The target was the anti-sigma factor antagonist of an Armatimonadota bacterium.

Target sequence: MNFSVETYRLENGMPVVKLGGEVDVYTTPKMKEQLASLIESGSQRIAVDLSEVNYFDSTALGALIGALRRVKEQEGSILVIGAQPRVRRVFEVTGLDGVFEMYESADQVSKL

Starting nanobody, numbered sequentially along its chain: QVQLQESGGGLVQAGGSLRLSCAASGSINDDAVMGWYRQAPGKEREFVAAIIDVILISYADSVKGRFTISRDNAKNTVYLQMNSLKPEDTAVYYCAVVLLGDLSQTYWGQGTQVTVSS

Predicted starting complex, target first:
């Protein structure tokens, strides 16, 4: 599966960065760019949809941490949607599932 | 390669305090996650606390408000201040370092025993 990134908004107005394929050292800059754009335009709560991501390594996690730092300065958050078991384990072994709000689906986030 | 050495464990009465330290040898970048885990007899190892920096800190629900994690980057050392200790906090406490970036590796210490008597 080729890497993909798509940014859209839920009905509640929350922006979503949806990723597909592999998020690694070569593709992470594209994710960072979308997150930075949303943060610079004033978004404080941003969802990152990983439901179609089959590979997510420590480079990708580091980029999400950087984005989380930025939104936390404005009391914001990064919500993670649909992380598959292998990807979810990256968050769990680091304890970072406690700093990212984890959800199973975009439907859950749209009700916030 | 990172090696970790825990210290500060021991026997303490319920309601007491202990401070654990974990010194890391080797190069640790600013984005490394340092943390504490514990394993009681007959139970699986569980998460206690993790820190990247003063803003990005996570605690297990069972220790929030009682434990404080902190990090001294100049000494490559992570600390766990444990207050209001309970018998259920009795466990071997393990330090862990997770390196982020090009290499995704987790390093574990050998553990330090904490025993809380009632």
């Amino acid at each position: 599966m080729n890497f993909s990134v798509e940014t859209y908004r839920l009905e509640n107005g929350m922006p979503v960065v949806k990723l597909g394929g592999e998020v690694d050292v070569y593709t992470t800059p594209k994710m960072k760019e979308q997150l930075a754009s949303l943060i610079e335009s004033g978004s404080q709560r941003i969802a990152v949809d990983l439901s179609e991501v089959n590979y997510f390594d420590s480079t990708a996690l580091g980029a999400l941490i950087g984005a989380l730092r930025r939104v936390k300065e404005q009391e914001g958050s990064i919500l993670v949607i649909g992380a598959q078991p292998r990807v979810r384990r990256v968050f769990e072994v680091t304890g970072l599932d406690g700093v990212f709000e984890m959800y199973e689906s975009a439907d859950q986030v749209s009700k916030l | 390669q990172v090696q970790l050495q825990e210290s500060g464990g021991g026997l303490v009465q319920a309601g007491g305090s202990l401070r654990l330290s974990c010194a890391a040898s080797g190069s640790i970048n600013d984005d490394a996650v340092m943390g504490w885990y514990r394993q009681a007899p007959g139970k699986e190892r569980e998460f206690v606390a993790a820190i990247i920096d003063v803003i990005l800190i996570s605690y297990a629900d069972s220790v929030k408000g009682r434990f404080t994690i902190s990090r001294d980057n100049a000494k490559n050392t992570v600390y766990l201040q444990m207050n209001s200790l309970k018998p259920e906090d009795t466990a071997v406490y393990y330090c862990a370092v997770v390196l982020l970036g090009d290499l995704s590796q987790t390093y574990w210490g050998q553990g330090t025993q904490v025993t809380v008597s009632s």

All structures and binding changes described here were predicted by computation, and none was measured.

## Mutant 1: two tyrosines

With p.Ile52Tyr/p.Asp53Tyr, the complex was predicted to form less readily than with the starting design. In the binder's CDR2, Ile52 had rested against target Ile65 and Leu96, while Asp53 had formed a salt bridge with target Arg69. The tyrosines added bulk and removed the negative charge. Either change could have hurt, but the mutant could not be placed reliably on the target.

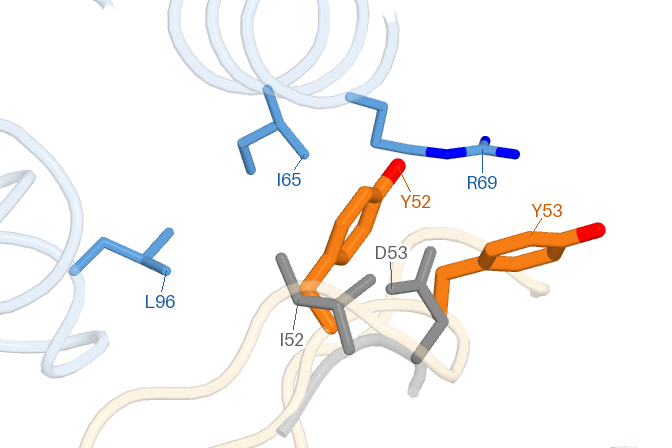
The p.Ile52Tyr/p.Asp53Tyr substitutions, with old side chains in gray, new ones in orange, and target Ile65, Arg69 and Leu96 in blue. The close-ups each come from a single predicted structure, whose polar contacts are dashed; the text goes by what most predictions agree on, which may be fewer bonds.

## Mutant 2: trimming CDR3

The substitutions p.Ile55Leu/p.Leu99Gly/p.Ser104Ala left the modelled hold on the target about as it was, and were not kept. Binder position 55 lost its contact with target Lys72, while framework Tyr37 gained packing against target Val93. CDR3 positions 99 and 104 only grazed target Ser58 before and after, so trimming them probably sacrificed little.

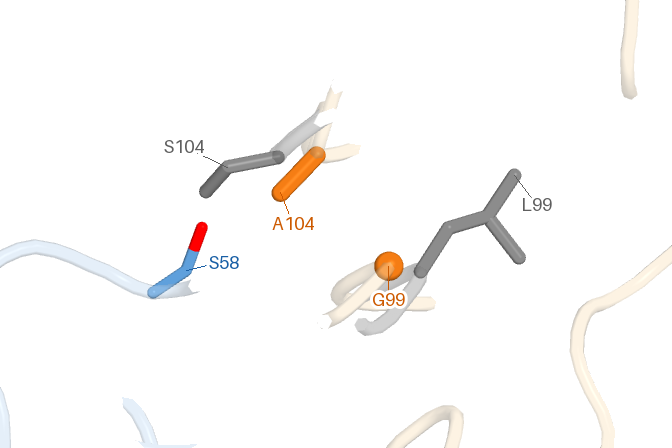
The p.Leu99Gly/p.Ser104Ala substitutions near target Ser58, with the old binder overlaid on the new pose.

## Mutant 3: proline in CDR3

Against the starting design, p.Ile57Leu/p.Leu100Pro/p.Ser104Thr was predicted to give a poorer binder. Binder Leu100 had leaned on target Ser58, whereas Ile57 and Ser104 had made only marginal contacts. No dependable bound structure emerged. Proline, which restricts the backbone, was a plausible culprit, though it was not tested alone here.

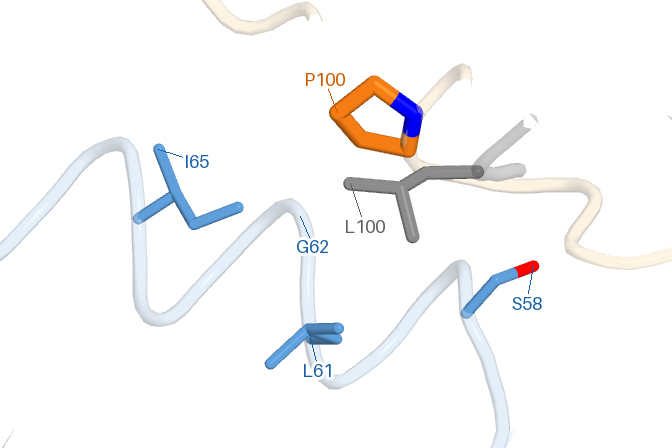
The p.Leu100Pro substitution beside target Ser58, Leu61, Gly62 and Ile65.

## Mutant 4: arginine in CDR2

A binder carrying p.Leu56Arg/p.Leu100Ile/p.Ser104Ala was expected to associate less readily than the starting design. Binder Leu56 had lain against target Leu68 and Arg69, so an arginine there may have met charge repulsion. Isoleucine also changed the branching of the CDR3 side chain facing target Ser58. The new arrangement was too uncertain to check either explanation.

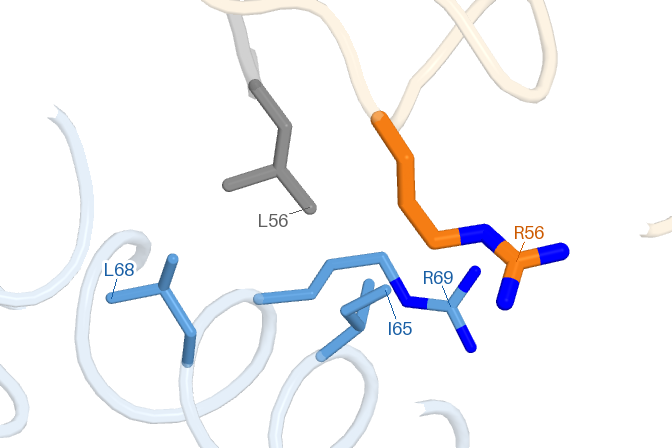
The p.Leu56Arg substitution beside target Ile65, Leu68 and Arg69.

## Mutant 5: positions 55, 57 and 104

After p.Ile55Phe/p.Ile57Leu/p.Ser104Thr, the computed grip was essentially unchanged, and the starting design remained the best so far. Binder Thr104 packed against and hydrogen-bonded to target Ser58, but Phe55 lacked the old contact with target Lys72, and Leu57 merely brushed target Gly98 and Val99. Together with shifts elsewhere, the gains and losses apparently cancelled.

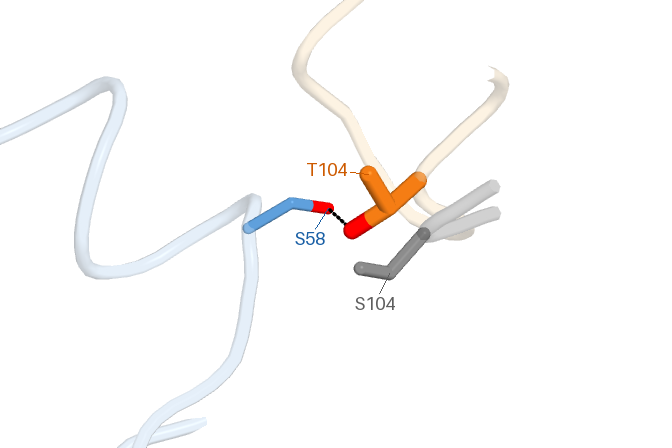
The p.Ser104Thr substitution next to target Ser58.

## Mutant 6: a ring and two charges

The combination p.Leu56Phe/p.Ser58Glu/p.Leu103Lys was predicted to bind more poorly than the starting design. The binder's own Ser58 had hydrogen-bonded to the backbone of target Gly95, a close approach that might not suit a long, charged glutamate. However, a ring also arrived near target Leu68 and Arg69, and a lysine near target Ser58. Without a trustworthy structure, the cause stayed open.

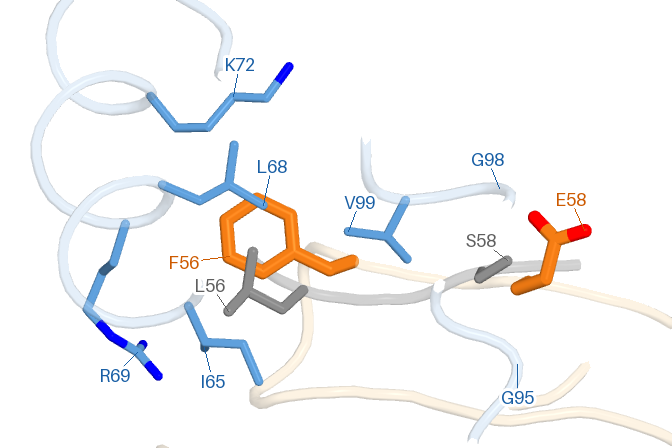
The p.Leu56Phe/p.Ser58Glu substitutions among target Ile65, Leu68, Arg69, Lys72, Gly95, Gly98 and Val99.

## Mutant 7: either side of binder Gly101

With p.Leu100Phe/p.Asp102Pro, the complex was predicted to form more readily, making this the best design so far. Where binder Leu100 had packed only against target Ser58, Phe100 also reached Leu61, Gly62 and Ile65. A broad ring suits such a largely nonpolar helical surface, where glycine leaves room.

Binder Pro102, like the aspartate before it, hardly met the target. Elsewhere, binder Asp30 gained a salt bridge with target Arg69, and Asp31 and Val33 gained packing, while Leu56 and Val98 lost some. The ring offered the most visible explanation, but the proline may have helped by shaping the loop.

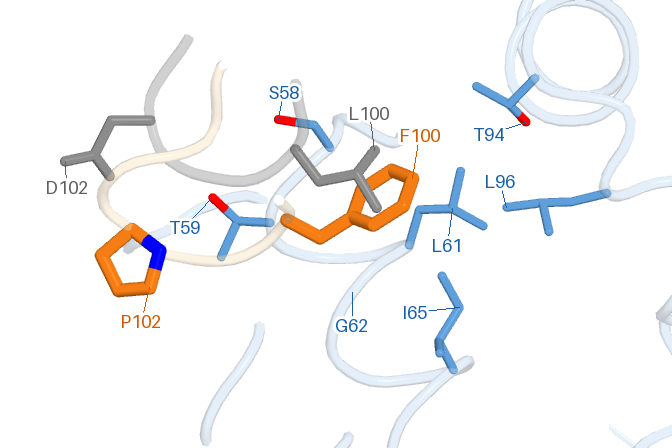
The p.Leu100Phe/p.Asp102Pro substitutions with target Ser58, Thr59, Leu61, Gly62, Ile65, Thr94 and Leu96.

## Mutant 8: binder position 58

On its own, p.Ser58Ile left the predicted hold far looser than that of the best design so far. The binder's serine had hydrogen-bonded to the backbone of target Gly95 and nestled against Gly98. Isoleucine has no hydroxyl and was probably too bulky to sit so near the target's main chain, although no reliable complex was obtained.

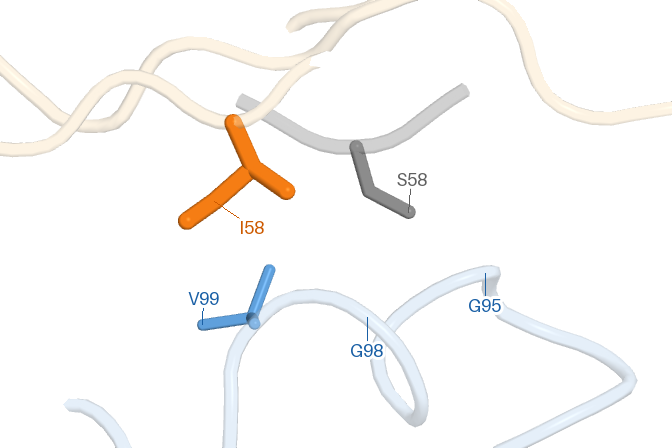
The binder's p.Ser58Ile substitution facing target Gly95, Gly98 and Val99.

## Mutant 9: the base of CDR3

Against the best design so far, p.Val98Ser was predicted to give a better binder, and it was carried forward. Neither valine nor serine touched the target consistently. Binder Ile52 gained contact with target Arg69, while Phe100 lost contact with target Gly62. This exchange did not clearly explain the improvement, which may have been indirect.

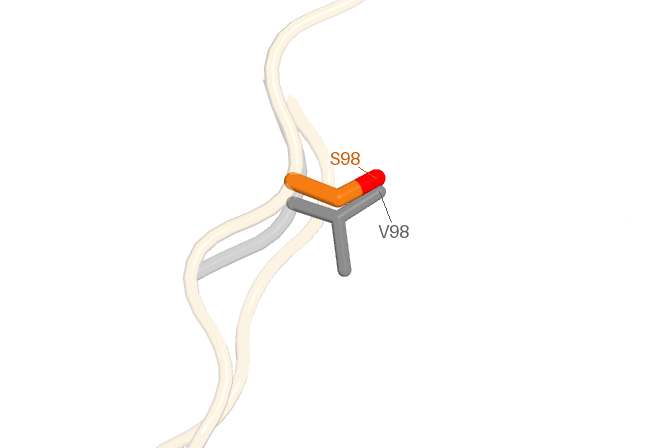
The p.Val98Ser substitution, with no target residue near enough to draw.

## Mutant 10: position 100 alone

With p.Phe100Pro, the complex was expected to form far less readily than with the best design so far. The binder's ring had spanned target Ser58, Leu61, Ile65 and Thr94. Proline could not cover that surface and may also have distorted CDR3. No convincing bound arrangement was found.

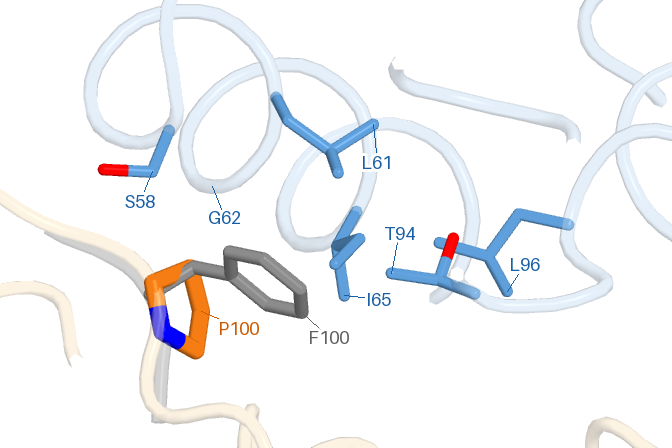
The p.Phe100Pro substitution amid target Ser58, Leu61, Gly62, Ile65, Thr94 and Leu96.

## Mutant 11: larger hydrophobic side chains

The pair p.Asp53Trp/p.Ser104Ile loosened the modelled hold relative to the best design so far. Binder Trp53 lay across target Ile65, Leu68 and Arg69, but the aspartate's salt bridge was gone, as was the contact between binder Ile52 and target Arg69. Binder position 104 still hydrogen-bonded to target Ser58, now through its backbone. The added nonpolar contact apparently did not repay the lost charge pairing.

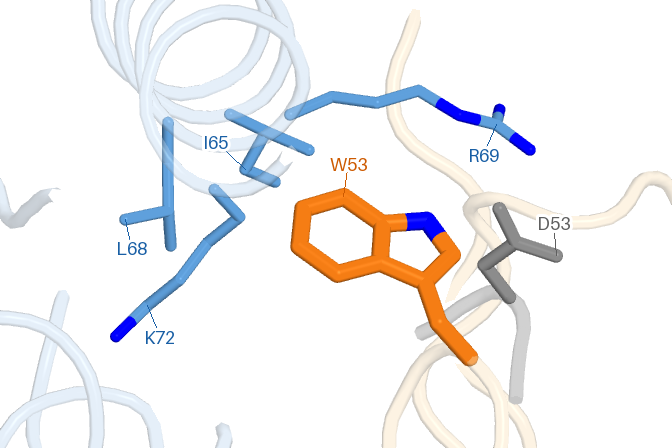
The p.Asp53Trp substitution beside target Ile65, Leu68, Arg69 and Lys72.

## Mutant 12: CDR1 and CDR2 together

The set p.Asp31Asn/p.Met34Leu/p.Leu56Ile was predicted to bind better than the best design so far, and all three substitutions were kept. Binder Ile56 retained the leucine's contacts with target Leu68, Arg69 and Lys72 and added Val99, suggesting a better fit of shape. Binder Asn31 stayed against target Ile65 and replaced a salt bridge to Arg69 with a hydrogen bond. Position 34 made no lasting contact in either form. The individual contributions could not be separated.

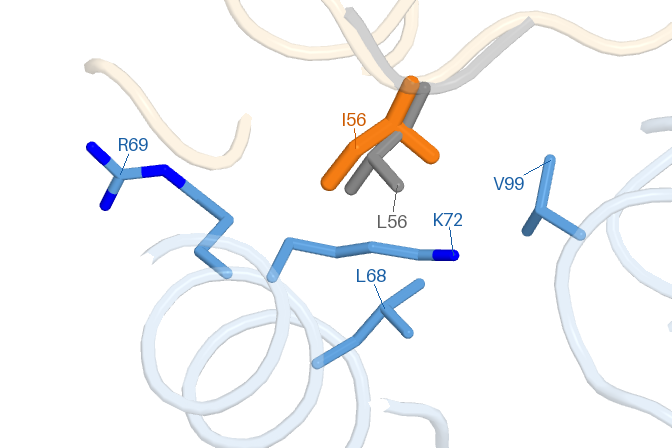
The p.Leu56Ile substitution among target Leu68, Arg69, Lys72 and Val99.

## Mutant 13: one carbon fewer

After p.Ile52Val, the complex was predicted to form less readily than with the best design so far. The shorter binder side chain still met target Arg69 but no longer reached Ile65, and binder Ser58 lost its packing against target Gly98. A new hydrogen bond from binder Asn31 to the backbone of target Gly62 seemingly did not compensate.

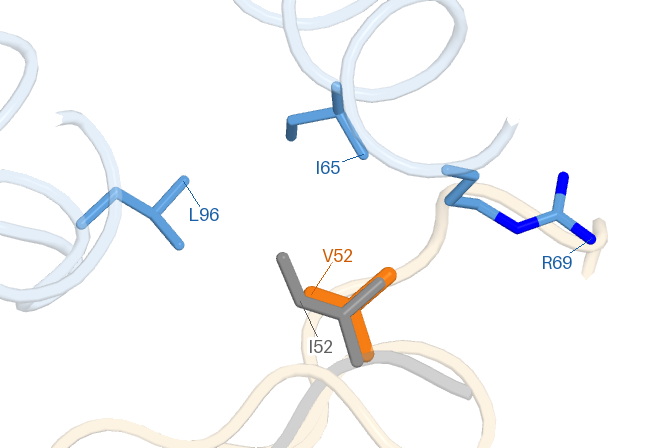
The p.Ile52Val substitution near target Ile65, Arg69 and Leu96.

## Mutant 14: around target Arg69

The substitutions p.Asp30Ala/p.Asn31Arg/p.Ile52Phe left the computed hold much looser than that of the best design so far. All three original binder residues had engaged target Arg69, with Asp30 supplying a salt bridge, Asn31 a hydrogen bond and Ile52 packing. Removing an acid and adding a positive charge probably disfavored that arginine, and the ring may have crowded it. The mutant's placement was too doubtful to confirm this.

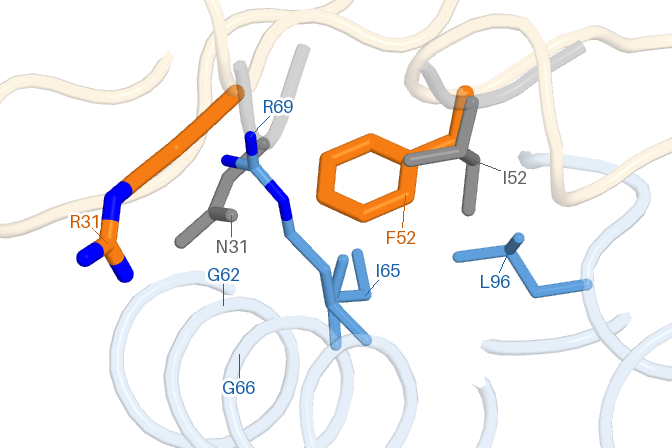
The p.Asn31Arg/p.Ile52Phe substitutions with target Gly62, Ile65, Gly66, Arg69 and Leu96.

## Mutant 15: related side chains

Against the best design so far, p.Asp53Glu/p.Ser58Thr/p.Phe100Leu was predicted to give a far poorer binder. Binder Glu53 preserved the salt bridge with target Arg69. Thr58, however, touched target Val99 in place of the serine's contacts with Gly95 and Gly98, and Leu100 fell short of target Ile65 and Thr94. These losses echoed the single substitutions at binder positions 58 and 100, though neither could be blamed alone.

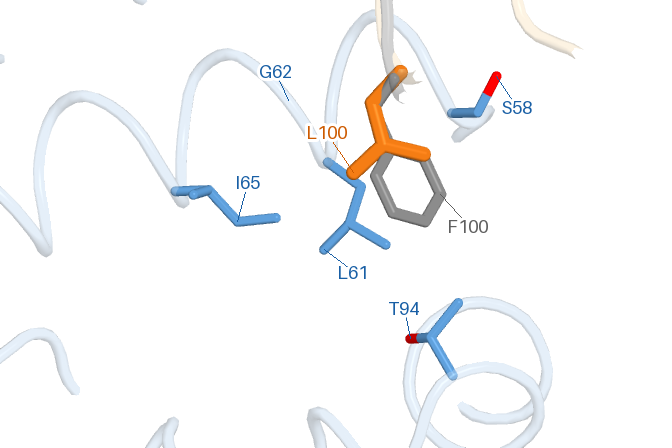
The p.Phe100Leu substitution beside target Ser58, Leu61, Gly62, Ile65 and Thr94.

## Mutant 16: one change in each CDR

With p.Asp30Glu/p.Ile55Asn/p.Ser104Leu, the complex was predicted to form more readily than with the best design so far, and the changes were kept. Binder Glu30 maintained the packing and salt bridge with target Arg69 and added a hydrogen bond from its own backbone. Leu104 bonded to target Ser58 through its backbone while its side chain reached target Thr94. Asn55, like the isoleucine, only skimmed target Lys72. Other contacts shifted too, including the loss of binder Asn31's bond to target Arg69, so no single substitution could take the credit.

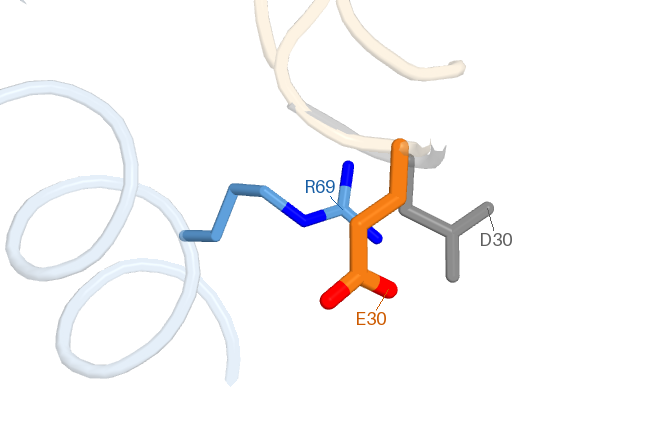
The p.Asp30Glu substitution next to target Arg69.

## What the target favored

Mutant 16 was the best design overall, predicted to bind far better than the start and modelled with a confident interface. It carried p.Asp30Glu/p.Asp31Asn/p.Met34Leu/p.Ile55Asn/p.Leu56Ile/p.Val98Ser/p.Leu100Phe/p.Asp102Pro/p.Ser104Leu.

Final sequence: QVQLQESGGGLVQAGGSLRLSCAASGSINENAVLGWYRQAPGKEREFVAAIIDVNIISYADSVKGRFTISRDNAKNTVYLQMNSLKPEDTAVYYCAVSLFGPLLQTYWGQGTQVTVSS

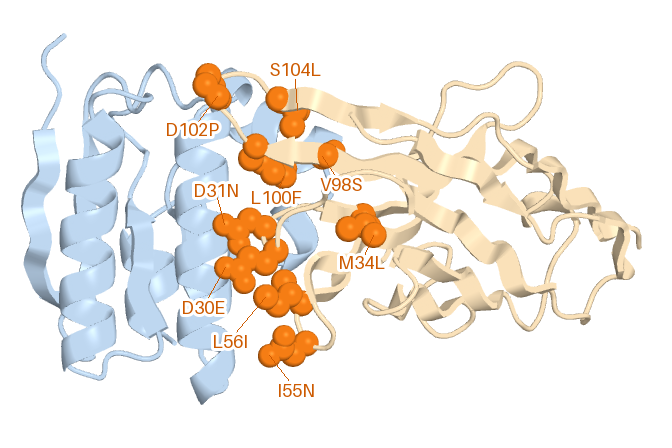
The final complex, with the target in pale blue, the binder in pale orange and side chains that differ from the start as orange spheres.

The predictions favored acidic side chains at binder positions 30 and 53 to pair with target Arg69, supported by isoleucines at 52 and 56 against target Ile65, Leu68 and Val99. They also favored phenylalanine at binder position 100, covering the patch from target Leu61 and Ile65 across to Thr94 and Leu96.

A small serine suited binder position 58, beside the backbone of target Gly95. Further hydrogen bonds ran from framework Tyr37 to the backbone of target Val93, and from the backbone of binder Gly101 to target Ser58 and Thr59. Binder positions 55 and 104 appeared more tolerant of change.

The clearest things to avoid in the binder were proline at 100, isoleucine at 58 and shortening Ile52 to valine. With less certainty, because they were tried only in combinations, the predictions also disfavored aromatic rings at 52 or 53 and positive charges near target Arg69.